Student: The target is a polyhydroxyalkanoic acid system protein from Planctomycetia, possibly a single domain of it: MPKVSVHVAHDKQPDDALAIVQPALEKTVRDFQGRDLEVDWQDTRGTFSFKSMAFTIKGHVAIQDEAVVVDIDLPFAAMMFKEKAEKALKKNISRAFEQA

The starting binder is a nanobody, numbered sequentially along its chain: QVQLVESGGGLAKPGGSLRLSCVATGTTISPYVMGWYRQAPGKDRELVAEIASDGITNYADSVKGRFTISRDDAKNAVYLQMSDLKSEDTAVYYCNIYIFSGSDDYPKVDAYWGQGTRVTVSS

Co-folded model of the target and the binder:
């Protein structure tokens, strides 16, 4: 199963980093015509899902002390989106931390 | 300019069938995901069915087993075969296509919509 994996460094406290990452995830989902985004946070780890086009997409986000890590499982039929999704997600998260 | 034209709507009785067609101009559909949505009076637009370029489909639970989406890339068209129609299926049906947009640095996906075709199911 193809995977999107993004690692973005940050220098924020965990609660602040979470507050910055959530809108960046939402924007990335919107950039790819996503809907029904649900994130289930347990402390600084989140499991999320959304629907985009013909696909149901699931992933994980982890707020670490020095970085945010996001992993997304793509169905093989969505492999054409892998590089674009990685680039968009990394850019949106990086921009969110730069502007915070 | 991308345009989508739906046809095949009309009046049907409960238990009846209709076949909707959507023809695209201004782009080839082969690399893209296409779909059908519907909007009943006073309701939000909702997904009915989608079909990816490789034929993978997704259906709303309310239409599974009754509706079938298909595509014909040579004719630049997508279809919705509706069977066992119910009054709850009464709506305007919209075809859509999802096309890559933005730039290589800021990629995104845009949706384009047809003007819709009306389906009325009544006894």
């Amino acid at each position: 199963m193809p995977k999107v994996s993004v690692h973005v460094a940050h220098d924020k406290q965990p609660d602040d980093a979470l507050a910055i990452v959530q809108p960046a995830l939402e924007k990335t989902v919107r950039d790819f015509q996503g809907r029904d985004l649900e994130v289930d946070w347990q402390d600084t780890r989140g499991t999320f899902s959304f629907k985009s086009m013909a696909f149901t997409i699931k992933g994980h986000v982890a707020i670490q002390d020095e970085a945010v890590v996001v992993d997304i499982d793509l169905p093989f039929a969505a492999m054409m989106f892998k590089e674009k999704a990685e680039k968009a997600l990394k850019k949106n998260i990086s921009r969110a931390f730069e502007q915070a | 300019q991308v345009q989508l034209v739906e046809s095949g709507g009309g009046l049907a009785k409960p238990g009846g069938s209709l076949r909707l067609s959507c023809v695209a101009t201004g782009t080839t559909i082969s690399p893209y995901v296409m779909g059908w949505y519907r909007q009943a009076p006073g309701k939000d637009r909702e997904l009915v069915a989608e079909i990816a370029s490789d034929g993978i489909t997704n259906y709303a639970d309310s239409v599974k087993g009754r509706f079938t989406i298909s595509r014909d890339d040579a004719k630049n068209a997508v279809y919705l075969q509706m069977s066992d129609l119910k009054s709850e299926d009464t709506a305007v049906y919209y075809c859509n296509i999802y096309i890559f947009s933005g730039s290589d640095d800021y990629p995104k996906v845009d949706a384009y919509w047809g003007q819709g075709t009306r389906v009325t199911v009544s006894s």

Tutor: All the structures and binding effects here come from computation, not measurement.

Student: True or false: A111P strengthens predicted binding to the target.

Tutor: True, predicted binding improves. Ala111, in the binder's CDR3 loop, only grazes target Gln33, whereas proline packs against it. Binder Tyr32 also picks up a contact with target Met80. The ring probably adds surface and stiffens the loop. This becomes the baseline, the design each candidate is built from and compared with.

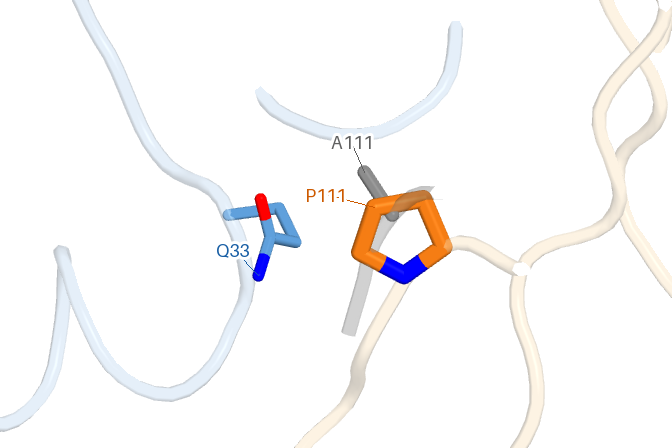
A111P beside target Gln33, with the old side chain in gray, the new one in orange and the target in blue. These views use one predicted model apiece and draw its polar contacts as dashes; only those that persist from model to model count as bonds in the text.

Student: Up, down, or flat: predicted binding after Y106W/P111T?

Tutor: Far down, with no reliable binding position. In the baseline's CDR3, Tyr106 lies against target Arg95 and Pro111 against target Gln33. Tryptophan adds bulk and threonine gives up the rigid ring, so either could be responsible. The baseline stays.

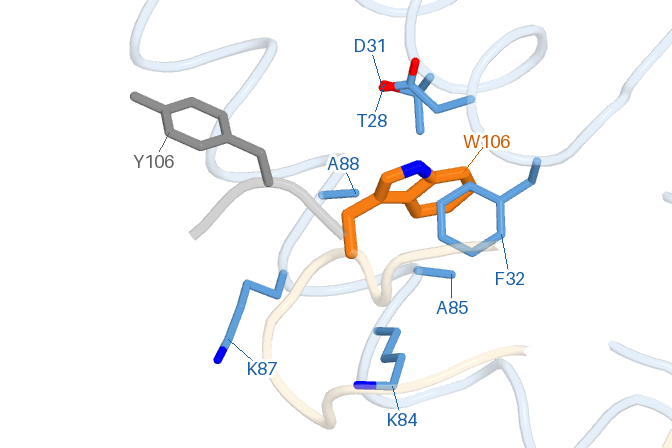
Y106W on the baseline's pose, near target Asp31, Phe32, Lys84 and Ala88.

Student: What's the predicted effect of D54S on binding?

Tutor: Negative. Asp54, in the binder's CDR2, rests on Ala77 in a target loop. The shorter, uncharged serine holds no lasting contact, and the binder sits differently. Aspartate may help position CDR2, and it stays.

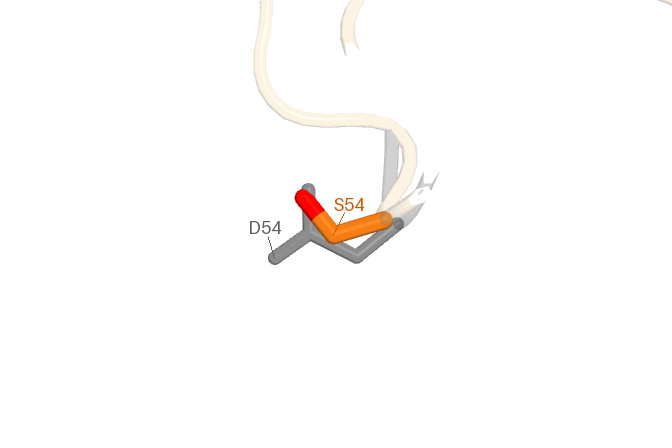
D54S with the old binder laid onto the new pose, and no target residue near enough to draw.

Student: True or false: F100Y/D105L is predicted to strengthen binding.

Tutor: False; predicted binding gets much weaker, and the complex becomes uncertain. In CDR3, Phe100 packs against Met80, Phe81 and Lys84 on a target helix, while Asp105 brushes target Lys91 and Arg95. A hydroxyl may suit that greasy patch poorly, or the lost negative charge may matter. Neither substitution is kept.

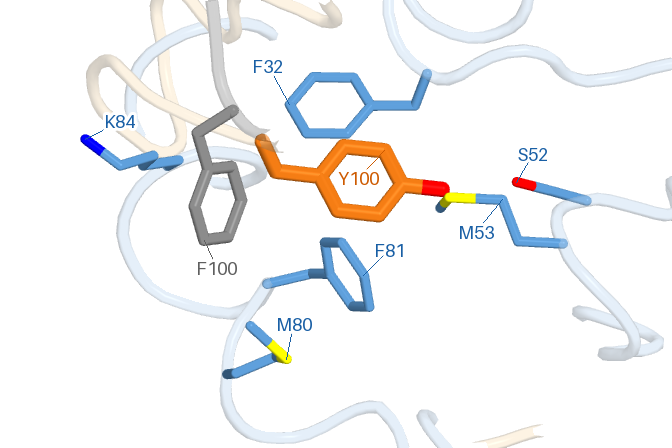
F100Y on the baseline's pose, near target Met80, Phe81 and Lys84.

Student: Does predicted binding go up, down, or stay flat after V33S?

Tutor: Down, sharply. Val33, in the binder's CDR1, touches target Met53 and Phe55, and with serine no dependable docking emerges. Serine offers less nonpolar surface, which this baseline may be unable to spare. Valine stays for the next candidate.

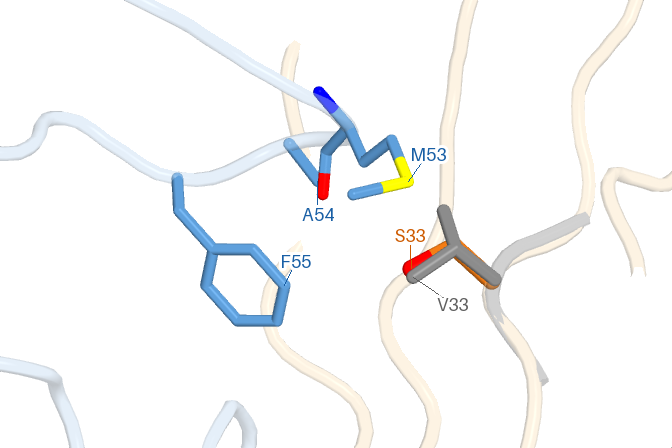
V33S on the baseline's pose, near target Met53, Ala54 and Phe55.

Student: How is F100L/D110E expected to affect binding?

Tutor: Negatively, and strongly so, leaving no credible complex. Leucine keeps binder position 100 hydrophobic but changes the shape presented to target Met80, Phe81 and Lys84. Glutamate lengthens CDR3's Asp110, which only skims target Gln33. Their effects can't be separated, and both are dropped.

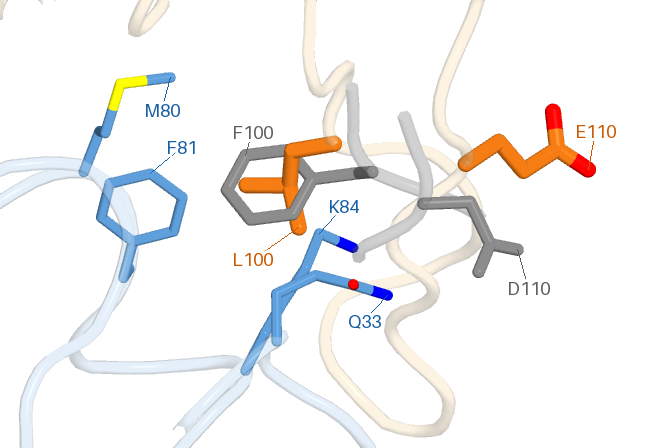
F100L/D110E on the baseline's pose, near target Gln33, Met80, Phe81 and Lys84.

Student: True or false: E50Y/D110K improves predicted binding.

Tutor: False; it gets far weaker, and the binder's placement is unresolved. Glu50 in CDR2 forms a salt bridge with target Arg35, packs on target Met53 and Ala54, and hydrogen-bonds to that alanine's backbone. Tyrosine cannot supply the charge pairing, a plausible cause, although the charge reversal at binder position 110 may contribute. The baseline holds.

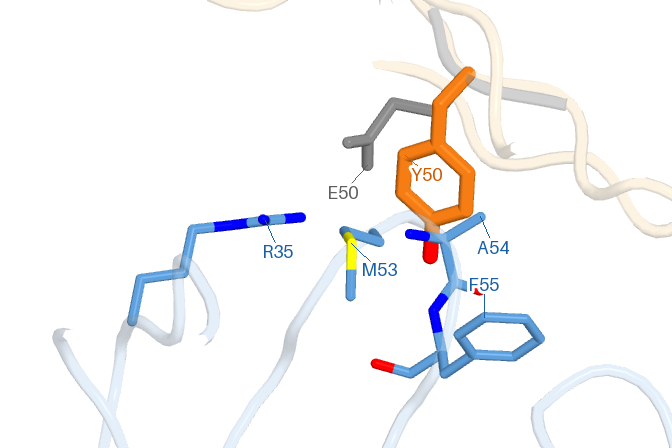
E50Y on the baseline's pose, near target Arg35, Met53, Ala54 and Phe55.

Student: Up, down, or flat: expected binding after I56P/P107L?

Tutor: Well down, with no convincing fit. CDR2's Ile56 hardly reaches target Ala54, while CDR3's Pro107 nestles against Lys84, Lys87 and Ala88 on a target helix. Adding one proline and removing another could reshape both loops. Neither change goes forward.

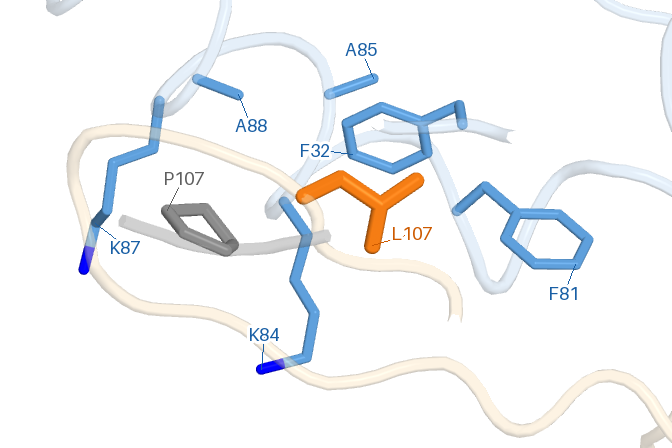
P107L on the baseline's pose, near target Lys84, Lys87 and Ala88.

Student: What's the modelled effect of P111Y on binding?

Tutor: Negative, heavily. Binder Pro111 packs against target Gln33, but with tyrosine the complex can't be placed with confidence. Since alanine and proline both allow docking, this spot seems to prefer a compact residue. Proline remains.

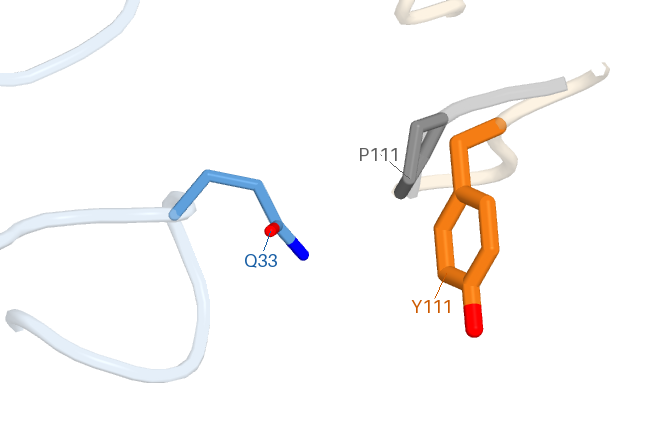
P111Y on the baseline's pose, beside target Gln33.

Student: True or false: P107D/V109T strengthens modelled binding.

Tutor: False; it weakens greatly, and no trustworthy arrangement remains. CDR3's Val109 packs against target Phe32, Gln33, Met53 and Phe81, and its backbone hydrogen-bonds to target Asp31 and Gln33. Threonine puts a hydroxyl into that largely nonpolar site, while aspartate removes Pro107's ring from beside the target helix. Either could be costly, and both are discarded.

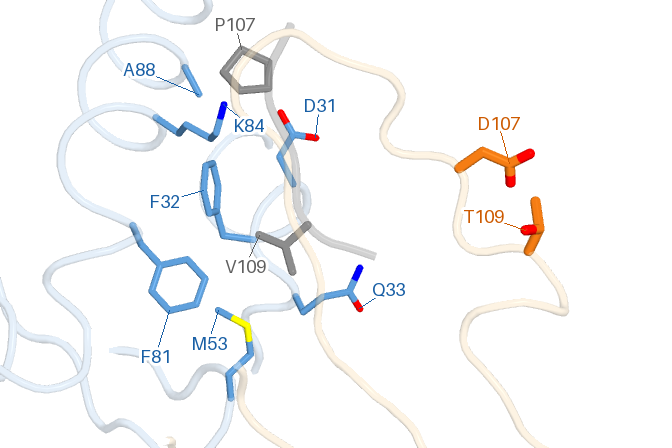
P107D/V109T on the baseline's pose, near target Asp31, Phe32, Met53, Phe81 and Lys84.

Student: Up, down, or flat: predicted binding after I56T/N58D?

Tutor: Up. In CDR2, Asn58 simply packs on target Ala54; aspartate keeps that contact and adds salt bridges to target Arg35 and Lys51. Thr56 packs on target Phe55, where isoleucine only grazed Ala54. Elsewhere, binder Tyr106 gains target Lys91, while binder Tyr32 and Val33 lose target Met80 and Phe55, respectively. The charge pairing is a likely benefit, though it isn't tested alone. Both substitutions join the baseline.

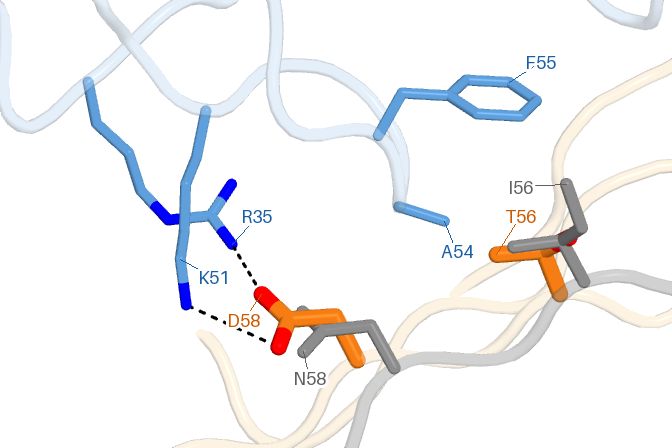
I56T/N58D with target Arg35, Lys51, Ala54 and Phe55.

Student: What does Y98H do to predicted binding?

Tutor: Harms it, badly. Histidine packs against target Gln33 and Met53 just as CDR3's Tyr98 does, and binder Pro111 even firms up its contact with Gln33. The contacts don't explain the drop, though a smaller, more polar ring may fit less well. Tyrosine stays.

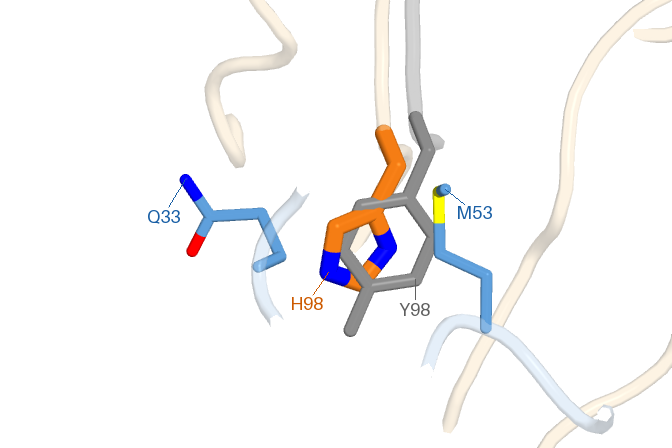
Y98H with target Gln33 and Met53.

Student: True or false: Y98N is expected to strengthen binding.

Tutor: False; expected binding is much weaker, with no well-defined complex. Asparagine removes the binder's aromatic ring from target Gln33 and Met53 altogether. Together with the histidine result, this suggests the site needs tyrosine's broad face. The baseline is unchanged.

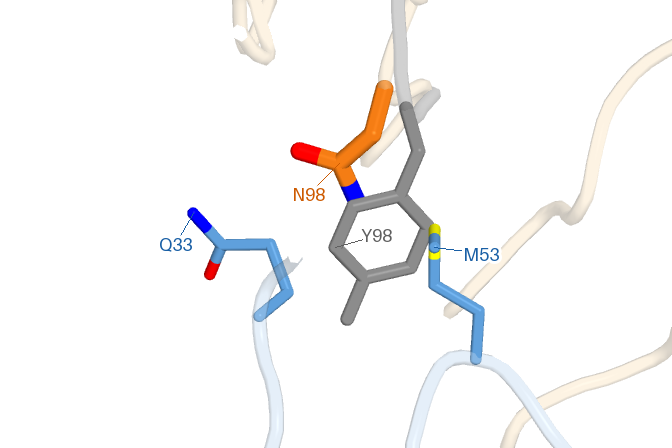
Y98N on the baseline's pose, near target Gln33 and Met53.

Student: Up, down, or flat: predicted binding after Y106W by itself?

Tutor: Steeply down, and the docking is unreliable. Binder Tyr106 now packs on target Lys91 and Arg95 and hydrogen-bonds to the arginine. Tryptophan lacks that hydroxyl and may be too bulky here. It is rejected, and could also account for the earlier drop with Y106W/P111T.

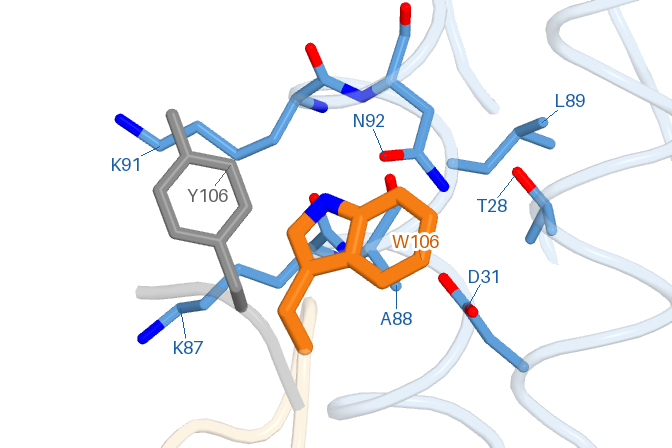
Y106W on the baseline's pose, near target Asp31, Lys87, Ala88 and Lys91.

Student: What's the predicted effect of D104Y on binding?

Tutor: Negative, by a wide margin, with no clear placement. CDR3's Asp104 hydrogen-bonds to target Lys87 through its backbone, which tyrosine could do too, so that contact alone is no explanation. Perhaps the loop's shape changes, or the lysine-rich helix favors an acidic neighbor. Aspartate is retained.

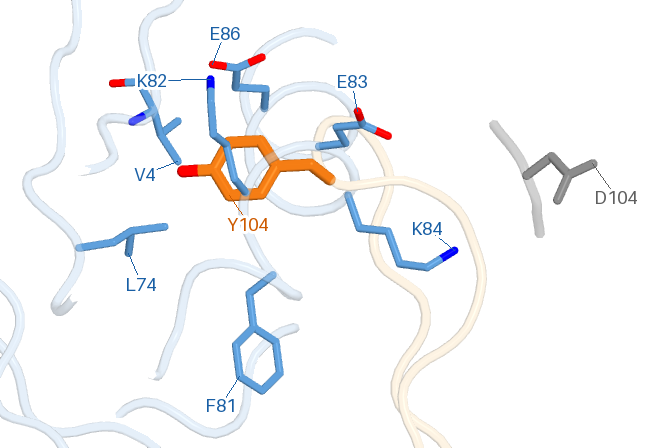
D104Y on the baseline's pose, near target Phe81, Lys82, Glu83 and Lys84.

Student: True or false: V33Y/D54S strengthens predicted binding.

Tutor: False; it falls a long way, and the binder finds no dependable position. Tyrosine may crowd target Met53, against which binder Val33 packs. Serine replaces binder Asp54 beside target Ala77, a change already unfavorable alone, so tyrosine's share is unclear. Neither is adopted.

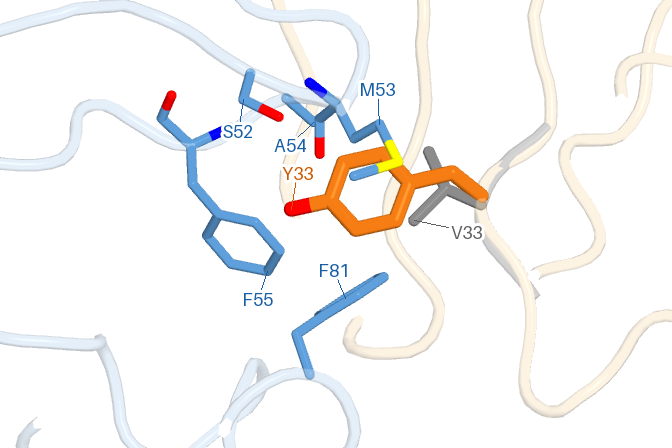
V33Y on the baseline's pose, near target Met53, Ala54, Phe55 and Phe81.

Student: Up, down, or flat: computed binding after V33S/Y106D?

Tutor: Up. Binder Ser33 still packs on target Met53, as valine did, and adds a hydrogen bond to its backbone. Binder Asp106 gives up tyrosine's contacts with target Lys91 and Arg95 and sits near the like-charged target Asp31, so its contacts suggest no benefit. Yet V33S alone did badly on an earlier baseline. The difference may come from Asp106, the intervening CDR2 substitutions, or both. The pair is carried forward.

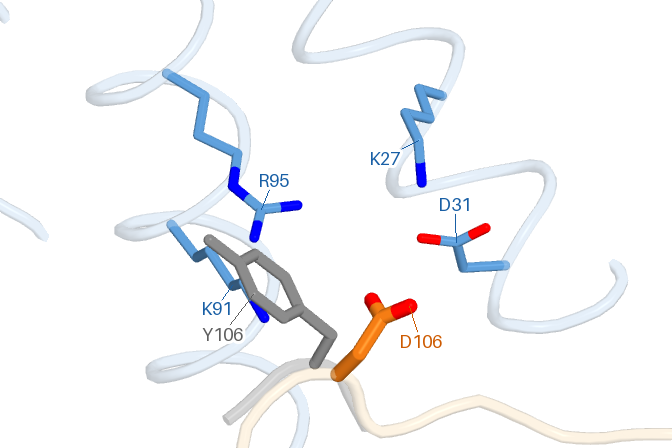
Y106D with target Lys27, Asp31, Lys91 and Arg95.

Student: What's the expected effect of F100P on binding?

Tutor: Positive. At binder position 100, proline keeps phenylalanine's packing on target Phe81 and Lys84 but lets go of Met80. Lost contact doesn't explain a gain; proline may instead hold CDR3 in a suitable shape. Evidently an aromatic ring isn't required here, and this becomes the baseline.

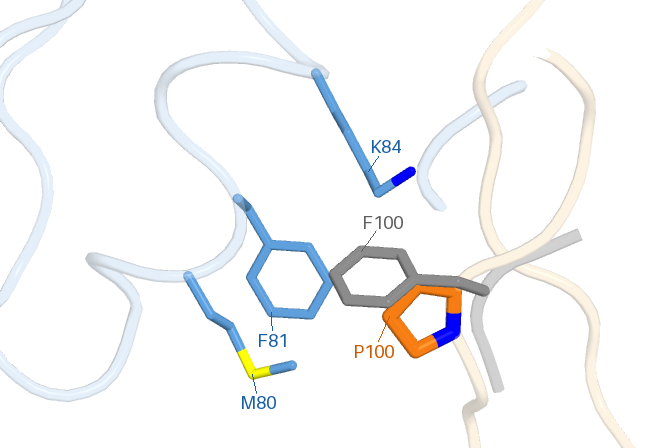
F100P with target Met80, Phe81 and Lys84.

Student: True or false: D54V/D110F improves predicted binding.

Tutor: False; it gets much weaker. Binder Val54 still touches target Ala77, but Phe110 makes no stable contact where aspartate brushed target Gln33. In CDR2, Thr56 loses target Phe55 and Asp58 loses its packing on target Ala54. That loop may have shifted, though neither substitution can be singled out. Both are dropped.

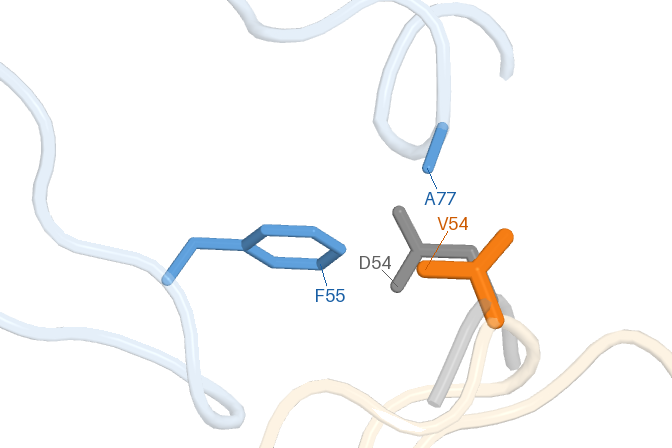
D54V with target Phe55 and Ala77.

Student: Which design comes out best overall?

Tutor: The one carrying V33S/I56T/N58D/F100P/Y106D/A111P. It is predicted to bind far better than the start, with a confidently modelled interface: QVQLVESGGGLAKPGGSLRLSCVATGTTISPYSMGWYRQAPGKDRELVAEIASDGTTDYADSVKGRFTISRDDAKNAVYLQMSDLKSEDTAVYYCNIYIPSGSDDDPKVDPYWGQGTRVTVSS

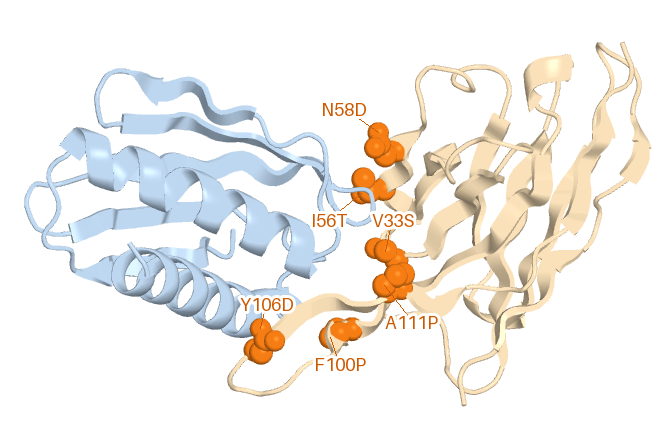
The final complex, with the target in pale blue, the binder in pale orange and the side chains that differ from the start as orange spheres.

Student: So what does this target want from a binder?

Tutor: The predictions favor acidic residues facing target Arg35 and Lys51: binder Glu50 pairs with the arginine, and Asp58 with both. Around target Met53, Ala54 and Phe55, they favor small side chains such as binder Ser33, Ala52 and Thr56, although serine's value depends on the surrounding design. Binder Asp54 is best left beside target Ala77.

In CDR3, they favor the aromatic Tyr98 against target Gln33 and Met53, and the nonpolar Val109 against target Phe32, Met53 and Phe81, with its backbone bonded to target Asp31 and Gln33. Compact prolines suit binder positions 100 and 107 along the target's Lys84 helix, and 111 beside target Gln33.

They argue against large aromatics at binder positions 104 and 111, tryptophan at 106, histidine or asparagine at 98, and serine at 54. Changes at binder positions 50, 105, 107, 109 and 110 fare poorly too, but appear only in pairs, so the case for preserving each is less certain.